# Substitutions in a minibinder against a Thioalkalivibrio globin

The target was a globin from Thioalkalivibrio: MSFSDVHQSYGRCRRAGDFVTRFYEHFLQADPRVKAAFGSTDFSQQKRALGQAISTAISYAEGESFVASTMERMGQVHSREGRVPVEPDLYPIWLDCMVRTAAEIDPRWEPRLEERWRGAMQPAIDLFVRLY

The starting minibinder was: MSREEELKNAAEKAFDKALDAGKSPSEALDEAEKKLKELGLDPKKASSKGIYEYYKIMFYLIQKYLRRRR

Structure prediction before any mutation:
Amino acid sequence: MSFSDVHQSYGRCRRAGDFVTRFYEHFLQADPRVKAAFGSTDFSQQKRALGQAISTAISYAEGESFVASTMERMGQVHSREGRVPVEPDLYPIWLDCMVRTAAEIDPRWEPRLEERWRGAMQPAIDLFVRLY
Amino acid sequence: MSREEELKNAAEKAFDKALDAGKSPSEALDEAEKKLKELGLDPKKASSKGIYEYYKIMFYLIQKYLRRRR
Repeated sequence: MSFSDVHQSYGRCRRAGDFVTRFYEHFLQADPRVKAAFGSTDFSQQKRALGQAISTAISYAEGESFVASTMERMGQVHSREGRVPVEPDLYPIWLDCMVRTAAEIDPRWEPRLEERWRGAMQPAIDLFVRLY
Repeated sequence: MSREEELKNAAEKAFDKALDAGKSPSEALDEAEKKLKELGLDPKKASSKGIYEYYKIMFYLIQKYLRRRR
């Protein structure tokens, strides 16, 4: 399955320059558990990791099998006993923030891209929930 | 050169060498991971900051490969 439209939308967001910063502004305000999970972390490394992780998550949804083990290891980091646990009911909130941020920043945003973004992110989210 | 750049450059060199030798992208990622562990970045033992540094590098290599393939 192709998500070229989501790759292109994310590419436009990256050229606009502040996607990950805007995303964290929304995510940290969305639920008090987010600050508990991420609020004491140096965001510079976390922002850079997220920026690359989004592109990889889209590729994972497209069926790139060679990325699966790296995605699985990241999911284990966020599992119940992982080094940075993330409660599974935070992922719908994370996804809403991701879509909101893309809609705000993408200069060519179309309403149909919302379901495309959700579809592109959902396989990685499902994996992380399974590994919790 | 910072430690972060040293780790990224070493992992990238191992990855590229494996691809140049005809290895699969999965095998090339394994070589990059092995190099990072040799240099002291093991995701099983790292702080949470080190874990994000590790995955930043691994995701970078994945996306570099996919862009070249396209």

All structures and effects described here were computed by structure prediction, not measured.

## Mutant 1: Y52L, K56D, Q63T

Under Y52L, K56D and Q63T, predicted binding was impaired. In the binder's third helix, D56 formed a salt bridge with target R48, but L52 lost target A49, and hydrogen bonds to target Q45 and T56 disappeared. These losses may have outweighed the new charge pair. The starting design was retained.

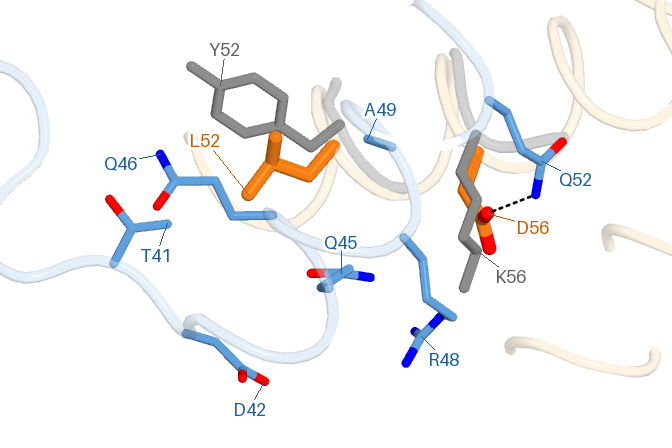
Y52L and K56D near target Q45, R48 and A49, with old side chains gray, new ones orange and target residues blue. These views use one predicted model apiece and draw its polar contacts as dashes; the text counts only contacts that most of the models share.

## Mutant 2: I51V, Y52Q

With I51V and Y52Q, the computed affinity moved downward, and neither was kept. The shorter V51 held target V77 but lost R83, while binder Q52 packed only against target Q46, giving up Q45 and A49.

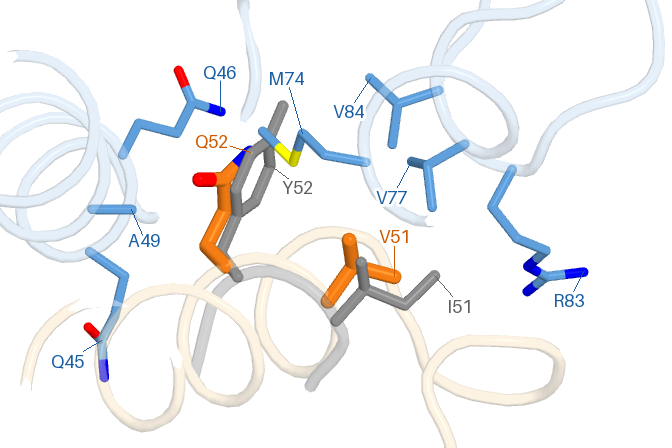
I51V and Y52Q beside target Q46, V77 and R83.

## Mutant 3: A46I, E53D, L66Y

One would expect the A46I, E53D and L66Y mutant to bind far more weakly than the start. The backbone of binder A46 had hydrogen-bonded to target R83, L66 had packed against target E64 and F66, and E53 had grazed target Q45. This rejected mutant could not be placed reliably, leaving the cause unclear.

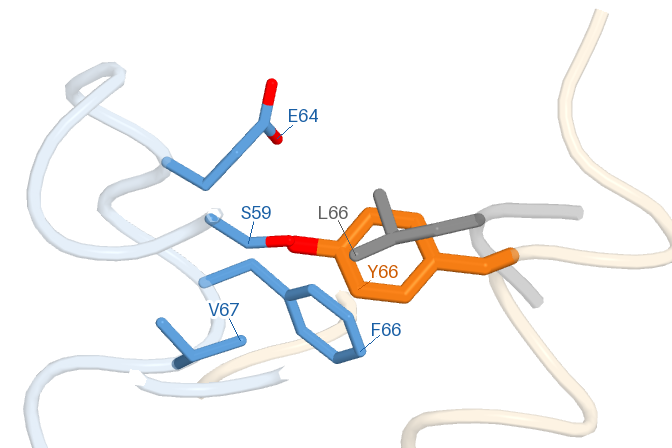
L66Y near target S59, E64 and F66.

## Mutant 4: K56F, I62H, R70W

Modelled binding was preserved under K56F, I62H and R70W, which were not adopted. Binder F56 lay against target R48, A49 and Q52, removing a like-charge pairing but also a hydrogen bond. H62 lost target T56 yet hydrogen-bonded to target T70, so gains and losses may have balanced. Binder position 70 made no lasting contact either way.

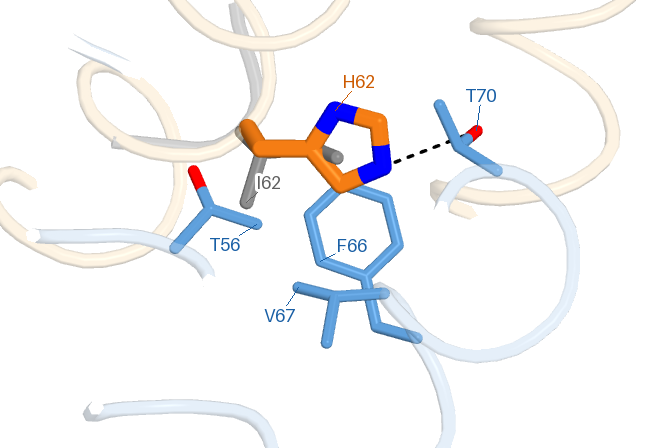
I62H among target T56, F66, V67 and T70.

## Mutant 5: Y52R, R69V, R70K

Under Y52R, R69V and R70K, predicted affinity fell, so the start stood. Binder R52 hydrogen-bonded to target S40 but lost the ring's packing against Q45 and A49. Uncharged V69 could not maintain the salt bridge to target E64, and K70 only brushed target E62.

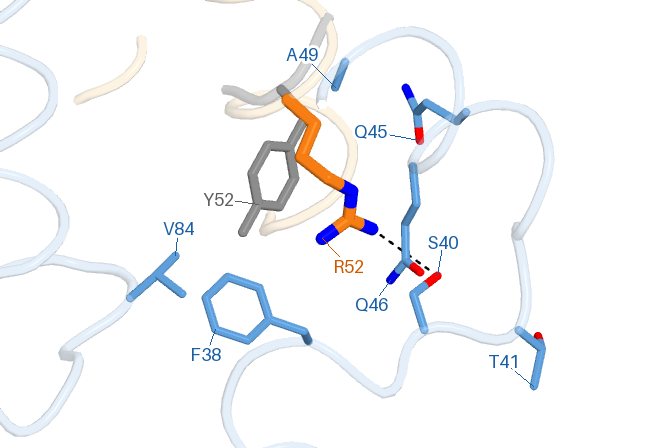
Y52R near target S40, Q45 and Q46.

## Mutant 6: F59D, I62R, L66E

The F59D, I62R and L66E mutant was expected to bind much more weakly and was discarded. Binder F59 had nestled among target Q52, A53, T56, T70 and M71, while I62 and L66 had covered target F66. No dependable pose emerged, plausibly because burying charges against this largely nonpolar surface is costly.

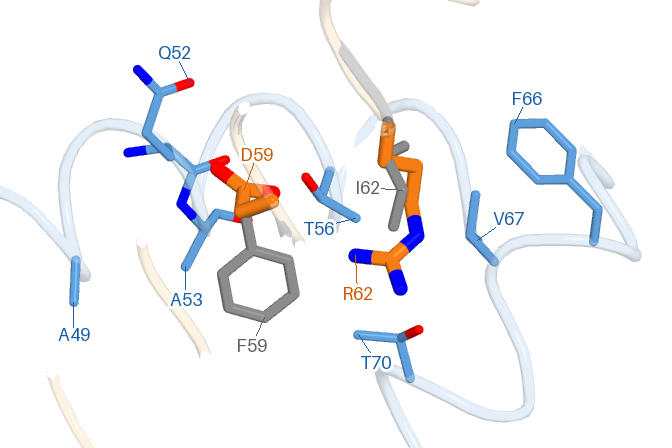
F59D and I62R, laid onto the earlier design's pose, near target A53, T56 and F66.

## Mutant 7: Y52Q, L66K, R70Q

Predicted binding was severely impaired under Y52Q, L66K and R70Q, and the set was dropped. Binder Q52 lost target A49, K66 exchanged packing against target E64 for a hydrogen bond to S59, and Q70 remained unengaged. Contacts elsewhere with target S55, T70 and R83 also vanished, suggesting a broader loosening.

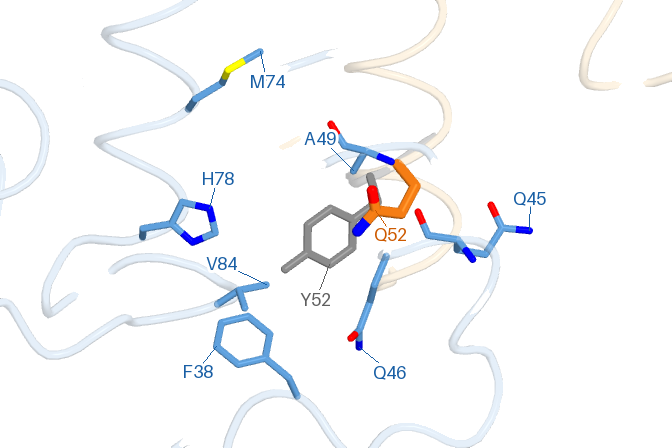
Y52Q beside target Q45, Q46 and A49.

## Mutant 8: S26T, K45R, F59V

With S26T, K45R and F59V, computed affinity dropped sharply, and the start was again retained. Binder S26 and K45 had scarcely reached the target, so losing the well-packed F59 ring seemed the likeliest cause, although the complex was too uncertain to confirm this.

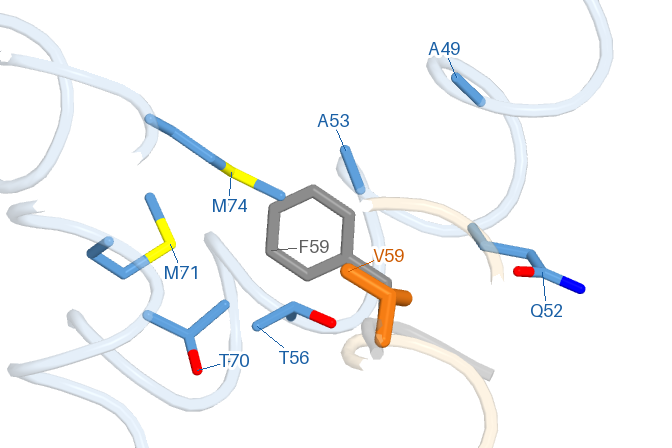
F59V among target A53, T56, T70 and M71.

## Mutant 9: I51V, Y52Q, Y55F

One would expect the I51V, Y52Q and Y55F mutant to bind more tightly, and it became the best design so far. Binder V51 touched target V77 and R83, and binder Q52 hydrogen-bonded to the backbone of target Q46.

Only Y55F separated this sequence from mutant 2, which isolated its benefit in this background. Both rings packed against target T70, R73, M74 and V77, so the partners alone did not explain it. Perhaps the tyrosine hydroxyl had been costly to bury.

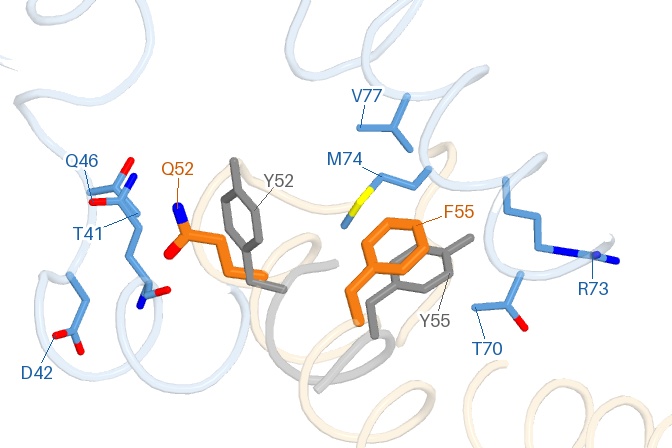
Y52Q and Y55F near target Q46, T70, M74 and V77.

## Mutant 10: E4R, F59Y, I62L

Under E4R, F59Y and I62L, modelled binding was greatly impaired relative to mutant 9, and no trustworthy pose was found. Binder E4 had been peripheral, whereas F59 and I62 had both packed around target T56 and T70. An added hydroxyl or altered branching may have fitted poorly there. None was kept.

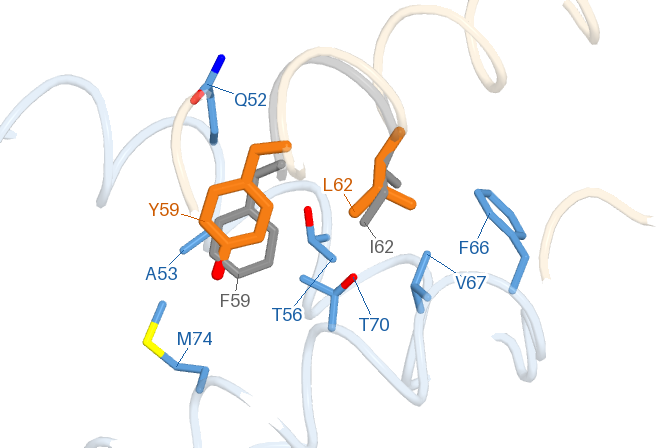
F59Y and I62L beside target T56, F66 and T70.

## Mutant 11: K49R, Y65R, L66F

Predicted affinity moved far downward with K49R, Y65R and L66F, leaving mutant 9 in place. Binder R49 gained a salt bridge to target D42, R65 still met target F66, and the new phenylalanine added target S59 and V67. However, packing elsewhere against target R48, S55 and M71 was lost, so local gains may have disturbed the overall fit.

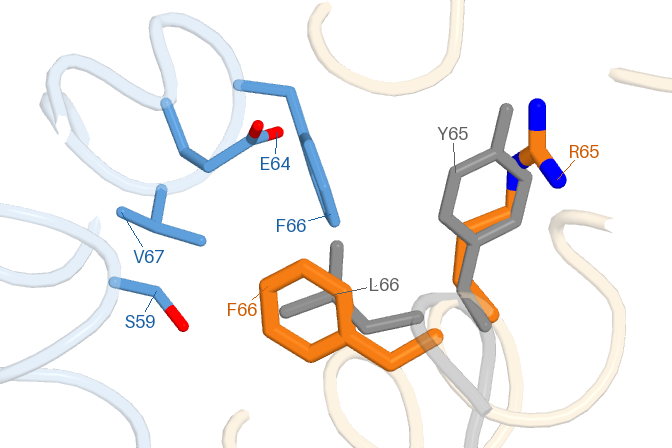
Y65R and L66F near target S59, E64, F66 and V67.

## Mutant 12: K49H, F59N

The K49H and F59N mutant was expected to bind more weakly and was set aside. Binder H49 packed against target D42 and Q45. N59 hydrogen-bonded to target T56 but lost A53, T70, M71 and M74, suggesting that a polar bond could not replace the ring's packing.

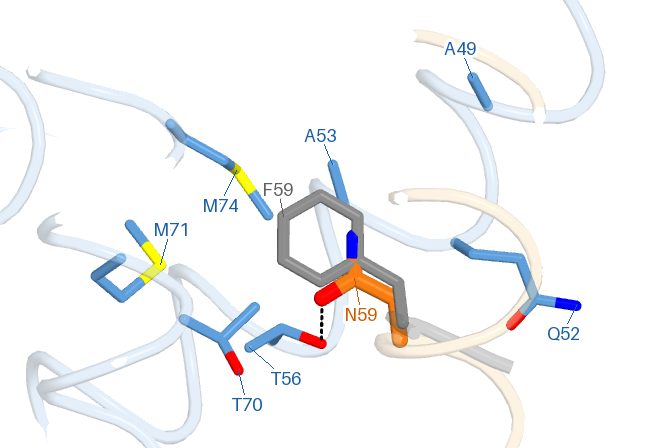
F59N among target Q52, T56, M71 and M74.

## Mutant 13: Q52H, K56L, L66N

Computed binding was preserved under Q52H, K56L and L66N, so mutant 9 stayed. Binder H52 and L56 both gained packing against target Q45, and L56 removed a positive charge near target R48. That may have offset the losses at N66, which only skimmed target F66.

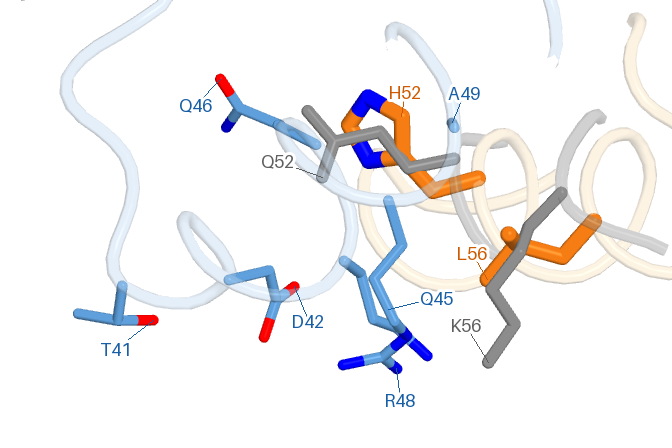
Q52H and K56L beside target Q45, Q46 and R48.

## Mutant 14: Q52V, K56D

Under Q52V and K56D, predicted affinity moved upward, and both were carried forward. Binder V52 packed against target T41, Q45 and Q46. Where lysine had lain against the positive target R48, D56 formed a salt bridge, and it also hydrogen-bonded to target Q52. Charge complementarity probably helped, although mutant 1 showed that K56D did not guarantee a gain.

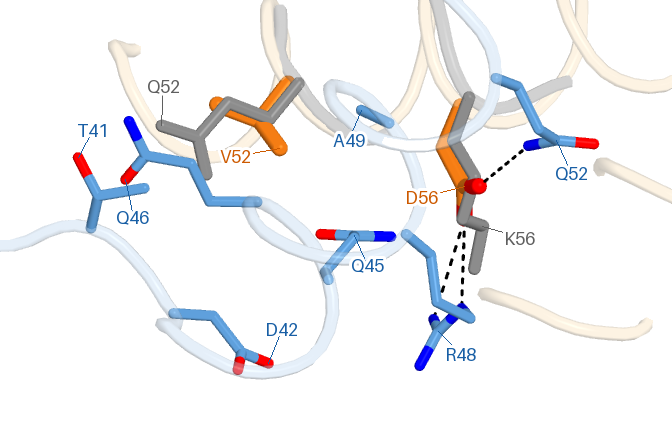
Q52V and K56D near target T41, Q45, R48 and Q52.

## Mutant 15: L29M, Y65I, L66K

One would expect the L29M, Y65I and L66K mutant to bind more tightly than mutant 14, making it the best design so far. Binder K66 kept leucine's packing against target F66 while hydrogen-bonding to target S55 and S59, as suits a long chain with a polar tip. I65 retained target F66, whereas M29 hardly reached it. L66K had also appeared in mutant 7, so any benefit from it probably depended on context.

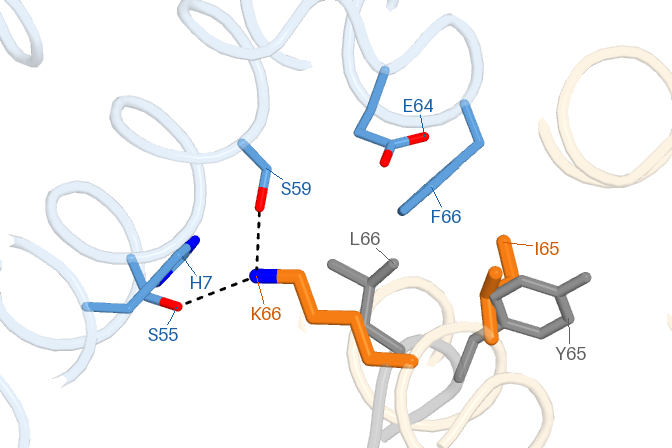
Y65I and L66K beside target S55, S59 and F66.

## Mutant 16: G50A, Y54F, I62L

Predicted binding was impaired under G50A, Y54F and I62L, and none was adopted. Binder A50 made no stable contact, F54 still met target R73, and L62 kept isoleucine's partners. Elsewhere, binder F59 lost target T56 and K66 lost its bond to target S59, while binder S26 gained hydrogen bonds. The contacts identified no clear cause.

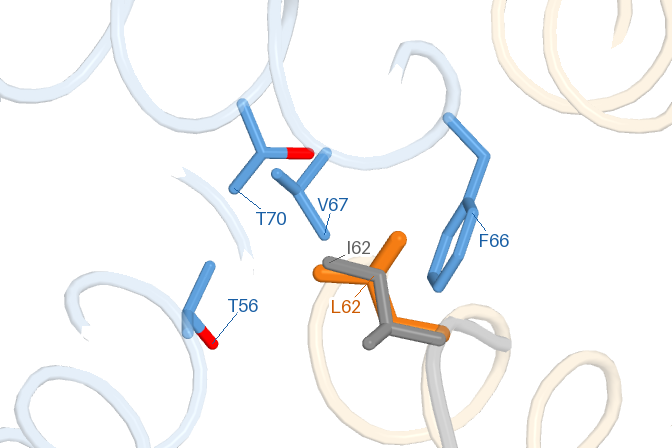
I62L among target F66, V67 and T70.

## Mutant 17: E33M, D56N, I65V

With E33M, D56N and I65V, modelled affinity fell steeply, and mutant 15 was retained. Neutralizing binder E33 and D56 removed their salt bridges to target R73 and R48, respectively, while V65 still touched target F66. New hydrogen bonds from N56 and a bridge from binder D30 to target R73 apparently could not compensate.

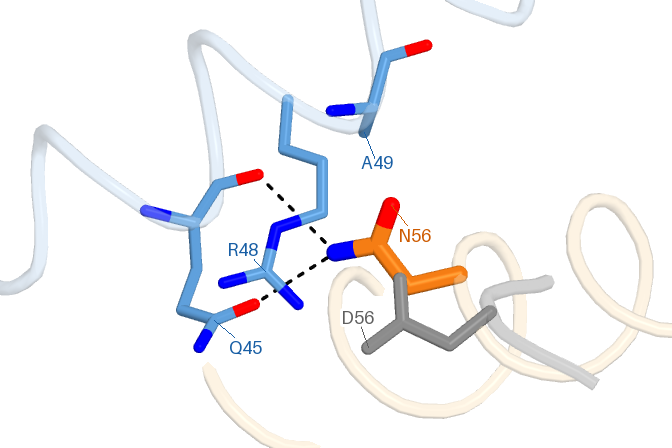
D56N near target Q45, R48 and A49.

## Mutant 18: P25A, S47D

The P25A and S47D mutant was expected to bind about as tightly as mutant 15 and did not replace it. Before and after, these binder positions only grazed target F66 and R83, respectively, which probably explained their tolerance.

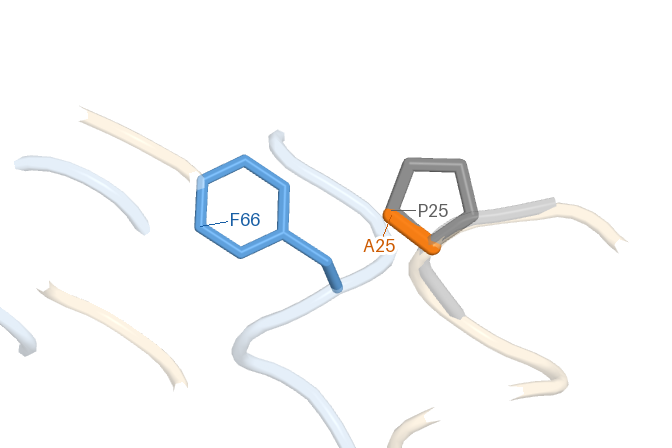
P25A beside target F66.

## Mutant 19: K44I, Q63T, R69Y

Under K44I, Q63T and R69Y, predicted binding was preserved, and the set was not taken up. Binder I44 kept the packing against target Q76, and position 63 remained marginal. Y69 lost arginine's contacts with target E64 and F66, suggesting that this outlying salt bridge was dispensable.

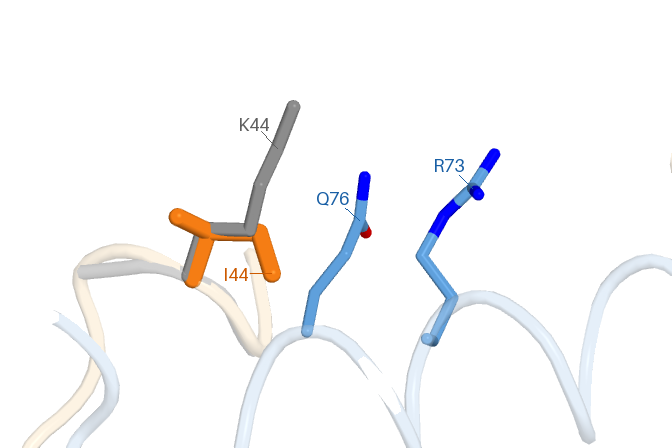
K44I near target R73 and Q76.

## What this target wants from a binder

Mutant 15 was the best overall, with far better predicted binding than the start. It carried L29M, I51V, Y52V, Y55F, K56D, Y65I and L66K.

Its sequence was: MSREEELKNAAEKAFDKALDAGKSPSEAMDEAEKKLKELGLDPKKASSKGVVEYFDIMFYLIQKIKRRRR

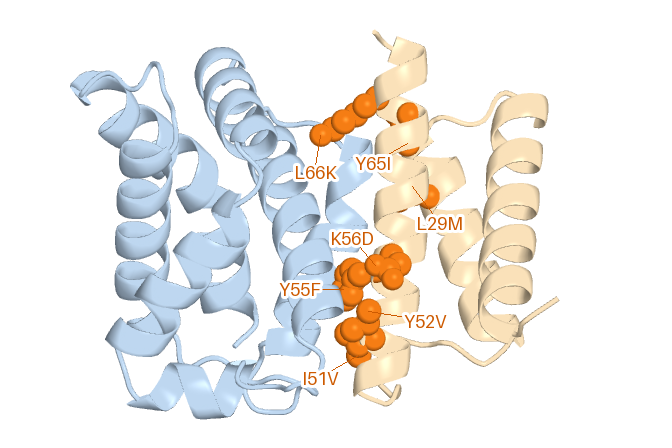
The final complex, with the target pale blue, the binder pale orange and side chains differing from the start as orange spheres.

The predictions favored a nonpolar core on the binder's third helix: F55 against target T70, R73, M74 and V77, F59 against target Q52, A53, T56 and M74, and I62 against target F66, V67 and T70. The aliphatic binder residues V51, V52 and I65 flanked it.

Around this core, they favored acidic side chains at binder positions 33 and 56, facing target R73 and R48, and, in the final background, lysine at 66 reaching target S55 and S59. Only Y55F was isolated, so the other preferences remained inferences from combined substitutions.

The predictions argued against replacing binder F59, placing leucine or arginine at 62, or neutralizing both acids together. Extra polar contacts were no assurance of tighter predicted binding when packing was lost in exchange.